User: What surface does this nanobody cover on its target, a bacterial DUF4143 domain-containing protein?

Target: MASSKYYFFDVGVVSSLQGREFRTGTPEFGEAFETYFMHELTSYSDYVSGEPLSYWRSTTGFEVDFIIGDHTAVEVKAKENISPQDIKSLQALAEEKKLKRYLCVSLEPRLRRFGGVTVLPFREFLDALRNGEYA

Starting nanobody: QVQLQESGGGLVQAGGSLRLSCAASGSNFSSLYMGWYRQAPGKQRELVAVIYKTITLYADSVKGRFTISRDNAKNTVYLQMDSLRPEDTAVYYCNAIEMGGSIYRYWGQGTQVTVSS

Model: Mainly a helical stretch from target E31 to Y47, with neighbouring patches around F9 and L53. CDR2, CDR3, Y33 of CDR1 and several framework residues make the contacts. Numbering is sequential along each chain, not an antibody scheme. All structures and binding outcomes here are computed predictions, not measurements.

User: Is the I103L mutation in CDR3 a gain or a loss for binding?

Model: A predicted loss. Binder I103 nestles against target M38, L53, S54 and F66, with a backbone hydrogen bond to L53. The leucine variant has no reliable pose, suggesting that shape matters beyond hydrophobicity.

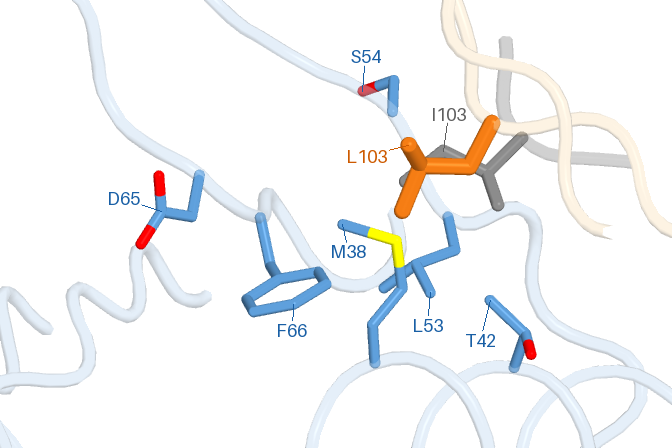
I103L beside target M38, L53 and F66, with the old side chain gray, the new one orange and target residues blue. Dashes in these pictures mark polar contacts in a single prediction; the text counts only contacts that most of the models share.

User: Does Y33K in CDR1 raise affinity?

Model: No, predicted affinity falls. The tyrosine lies against target T35 and M38, while the lysine variant's placement is uncertain. A flexible, charged chain probably replaces that broad ring poorly.

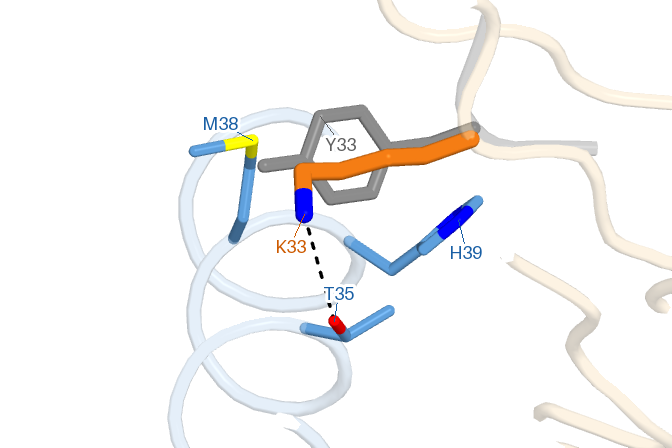
Y33K with target T35, M38 and H39.

User: Is I55E in CDR2 worse than the current lead?

Model: Yes, it is predicted to be worse. The isoleucine contacts target F22, E31 and A32. Glutamate yields no dependable pose, plausibly because it brings negative charge to a partly greasy patch beside E31.

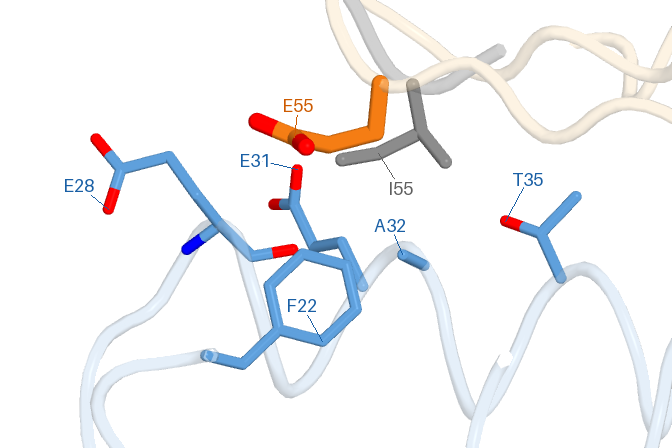
I55E with target F22, E28, E31 and A32.

User: Does K53R in CDR2 help or hurt?

Model: It is predicted to help, and becomes the current lead. Both lysine and arginine form a salt bridge with target E31, though binder R105 loses a hydrogen bond to the target H39 backbone. Arginine's broader charged group may pair better, but the contacts alone don't explain the gain.

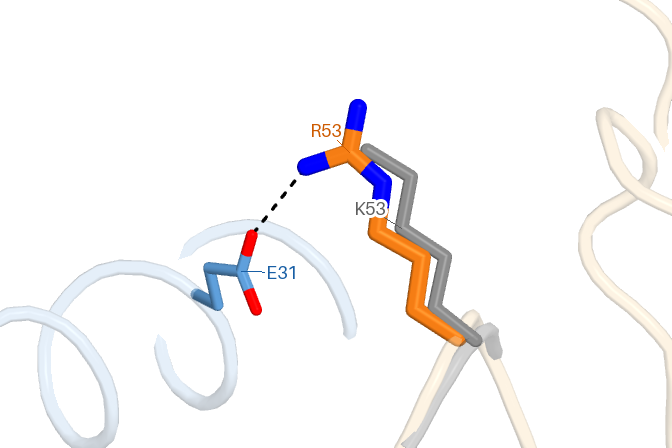
K53R with target E31.

User: Is G101Y in CDR3 a gain-of-affinity mutation?

Model: No, modelled affinity drops. The glycine makes a backbone hydrogen bond with target Y55, and the tyrosine variant cannot be placed reliably. The loop may need a conformation that glycine adopts most easily.

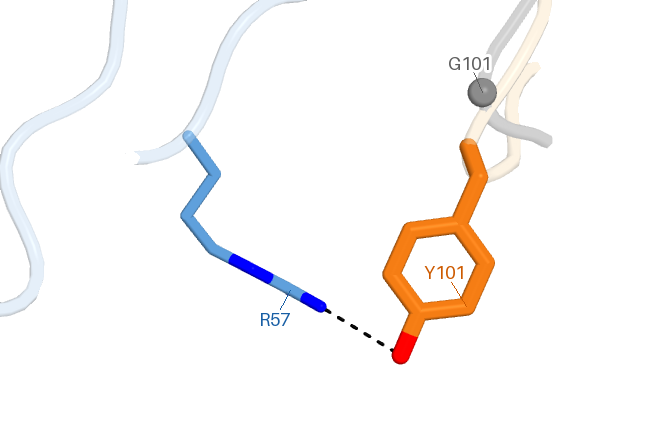
G101Y with target R57.

User: Does R53P fall behind the current lead?

Model: Yes, far behind in predicted binding, with no trustworthy pose. Proline cannot keep the salt bridge to target E31, and may also distort CDR2.

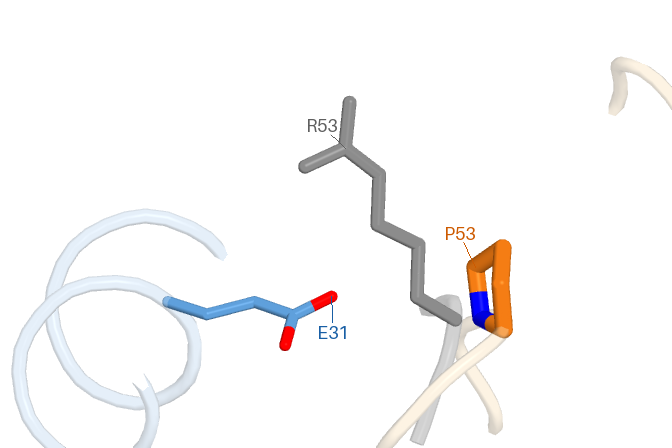
R53P with target E31.

User: Are T54R in CDR2 and I103A together a gain or a loss?

Model: A large predicted loss, leaving the complex ill-defined. Binder T54 has no stable target contact, whereas alanine removes most of the side chain that meets target M38 and F66. That is a plausible cause, but the two mutations aren't separated.

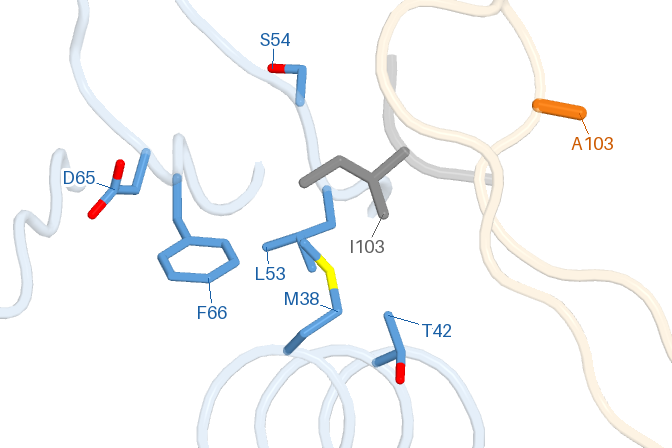
I103A, with the variant laid onto the earlier design's pose, near target M38, L53 and F66.

User: Does G101T improve affinity?

Model: No, computed affinity declines. The backbone bond to target Y55 disappears, and threonine only grazes S54 and Y55. A new contact between binder Q44 and target K5 doesn't compensate. Even a modest side chain seems to disturb this loop.

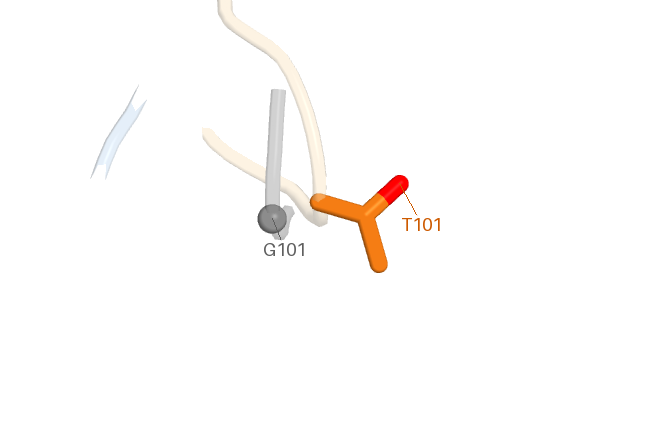
G101T, with no target residue close enough to be drawn.

User: Is V50H in CDR2 a weaker binder than the current lead?

Model: Yes, much weaker by prediction. The valine rests against target H39, and no convincing pose emerges with histidine. A larger, polar ring probably crowds that spot.

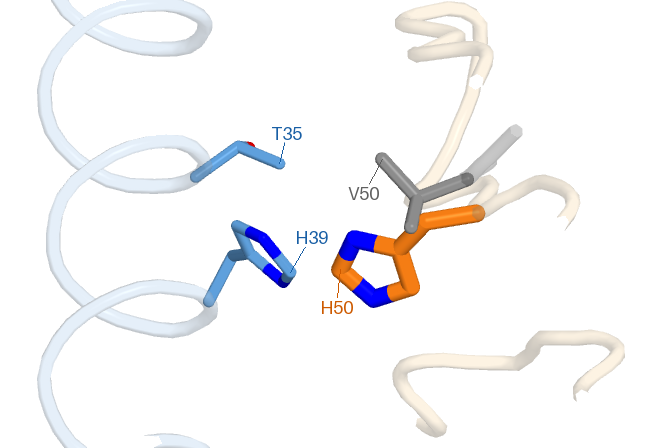
V50H with target T35 and H39.

User: Which way does G101W move binding?

Model: Sharply down, the prediction says. Glycine's backbone bond to target Y55 gives way to an uncertain binding mode. Like tyrosine and threonine, tryptophan may interfere with the loop's shape.

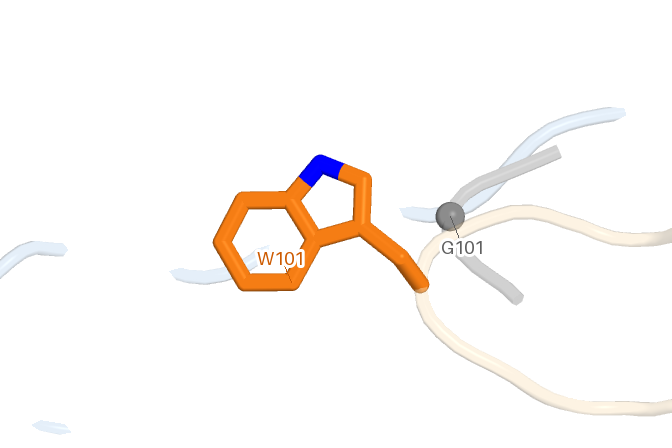
G101W, with no target residue near enough to be drawn.

User: Does M99R in CDR3 increase affinity?

Model: Yes, predicted affinity rises, and this becomes the current lead, keeping K53R. Arginine contacts target M38 and Y55 just as methionine does, so the contacts don't explain the gain. Its positive tip may suit the nearby acidic target residues E63 and D65.

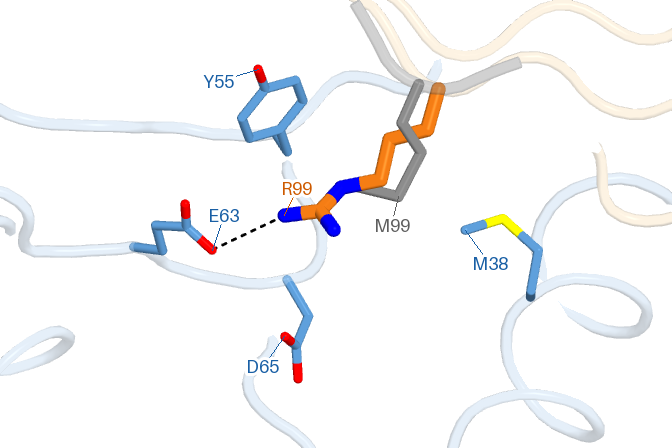
M99R with target M38, Y55, E63 and D65.

User: Is I55L with I103L worse than the current lead?

Model: Yes, predicted to be far worse, with no settled pose. Binder I55 touches target F22, E28, E31 and A32, while I103 fits against M38, L53, S54 and F66. Moving the side-chain branch may spoil either fit. I103L alone is already unfavorable, so the part played by I55L is unknown.

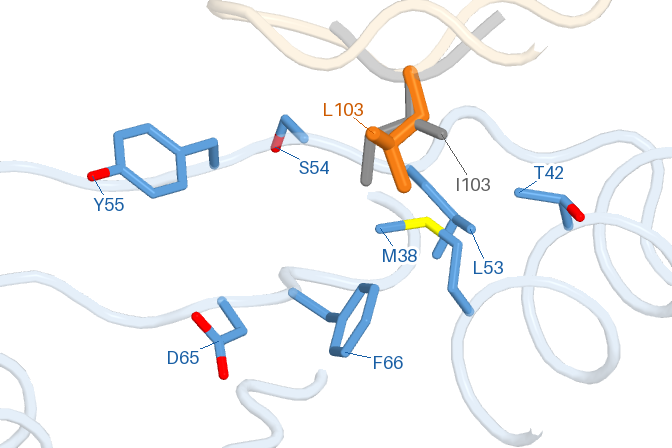
I103L with target M38, L53, S54 and F66.

User: Is R105L in CDR3 a gain or a loss?

Model: A heavy predicted loss. Arginine forms a salt bridge with target D46 and hydrogen bonds to S43 and the H39 backbone. Leucine touches T42 and D46 but makes none of those bonds, and other binder contacts around H39 rearrange. This polar patch apparently needs a charged hydrogen-bond donor.

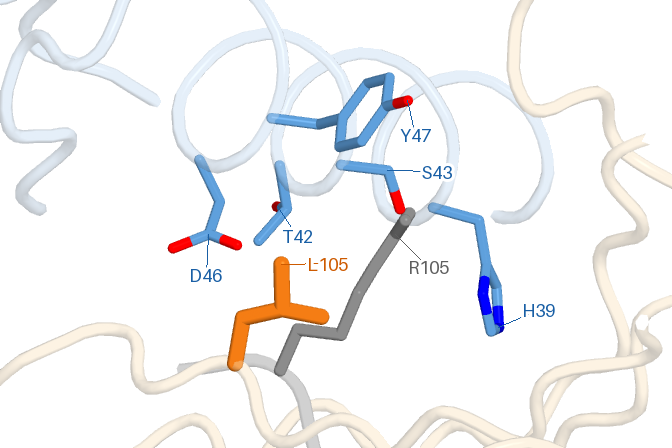
R105L with target H39, T42, S43 and D46.

User: Do G100P and I103V, both in CDR3, raise affinity?

Model: No, they greatly reduce predicted affinity. Binder position 100 only brushes target Y55 either way. Valine keeps the backbone bond to target L53 but no longer reaches M38 or F66, and binder L57 loses target F22. The shorter side chain may be responsible, though proline could contribute by stiffening the loop.

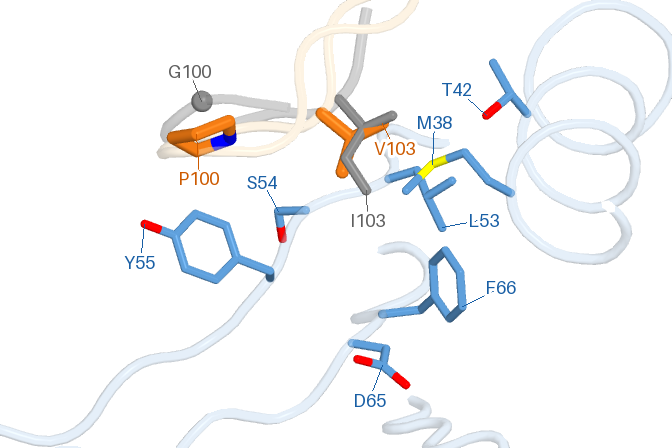
I103V and G100P with target M38, L53, Y55 and F66.

User: Does I103S bind less well than the current lead?

Model: Yes, far less well in the model, and its pose is unresolved. Small, polar serine presumably cannot replace isoleucine's hydrophobic contact with target M38, L53 and F66.

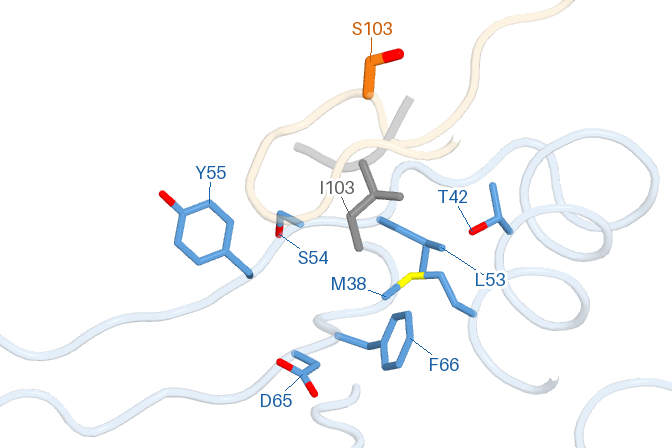
I103S with target M38, L53 and F66.

User: Is I103L by itself a gain or a loss, now that K53R and M99R are present?

Model: A large predicted loss. Here leucine does have a pose, retaining target M38, L53, F66 and the backbone bond. It loses S54, while binder L57 gains target A32. Such small shifts don't account for so large a drop, although isoleucine's branching may better support an extended backbone.

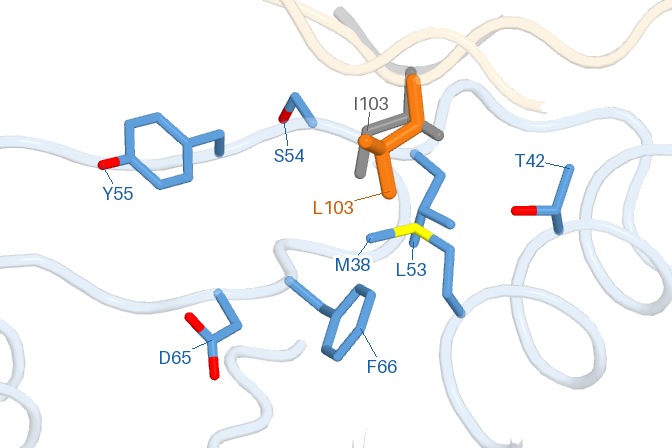
I103L with target M38, L53, S54 and F66.

User: Do Y52H and T56P in CDR2 improve affinity?

Model: Yes, predicted affinity improves, making this the current lead. Tyrosine only skims target E31 and T35, whereas histidine settles against T35. Threonine grazes target F22, whereas proline's backbone accepts a hydrogen bond from target R20. Binder R53 adds a backbone bond to target E31 and binder Y33 bonds to E34, though binder L57 loses F22. The pair may seat CDR2 more snugly, but neither mutation can be credited alone.

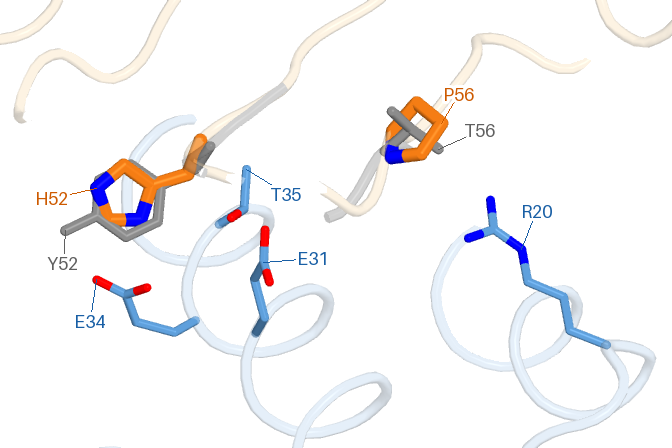
Y52H and T56P with target R20, E31, E34 and T35.

User: Which design is best overall?

Model: That one, carrying Y52H, K53R, T56P and M99R. It is predicted to bind far better than the start, with a confidently modelled interface in which binder R99 also forms a salt bridge with target D65.

Final nanobody: QVQLQESGGGLVQAGGSLRLSCAASGSNFSSLYMGWYRQAPGKQRELVAVIHRTIPLYADSVKGRFTISRDNAKNTVYLQMDSLRPEDTAVYYCNAIERGGSIYRYWGQGTQVTVSS

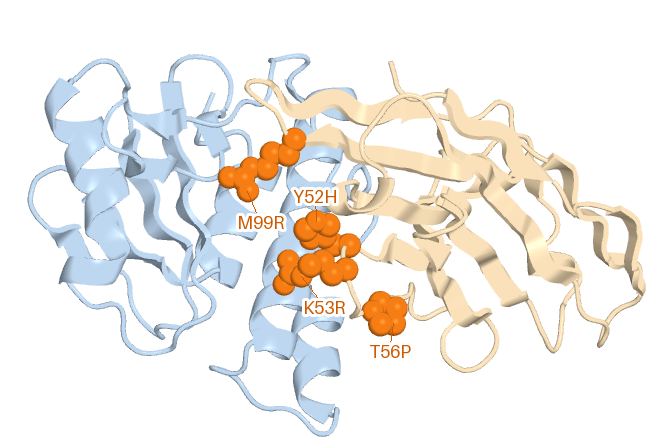
The whole final complex, target pale blue and binder pale orange, with side chains that differ from the start as orange spheres.

User: What does this target want from a binder?

Model: The predictions favor positive charges facing its acidic residues: arginine at binder positions 53, 99 and 105, opposite target E31, D65 and D46.

Between them, they favor closely fitted side chains: Y33 against target T35 and M38, a small hydrophobic V50 against H39, I55 beside A32, and isoleucine specifically at 103, against M38, L53 and F66. Binder Y37, L47, L57 and I97 also support the interface, though alternatives are untested.

They also favor backbone pairing, from binder G101 and I103 to target Y55 and L53, and the H52 and P56 combination in CDR2.

The changes they disfavor are side chains at binder 101, leucine or smaller residues at 103, lysine at 33, histidine at 50, negative charge at 55, and swaps that remove the salt bridges at 53 or 105.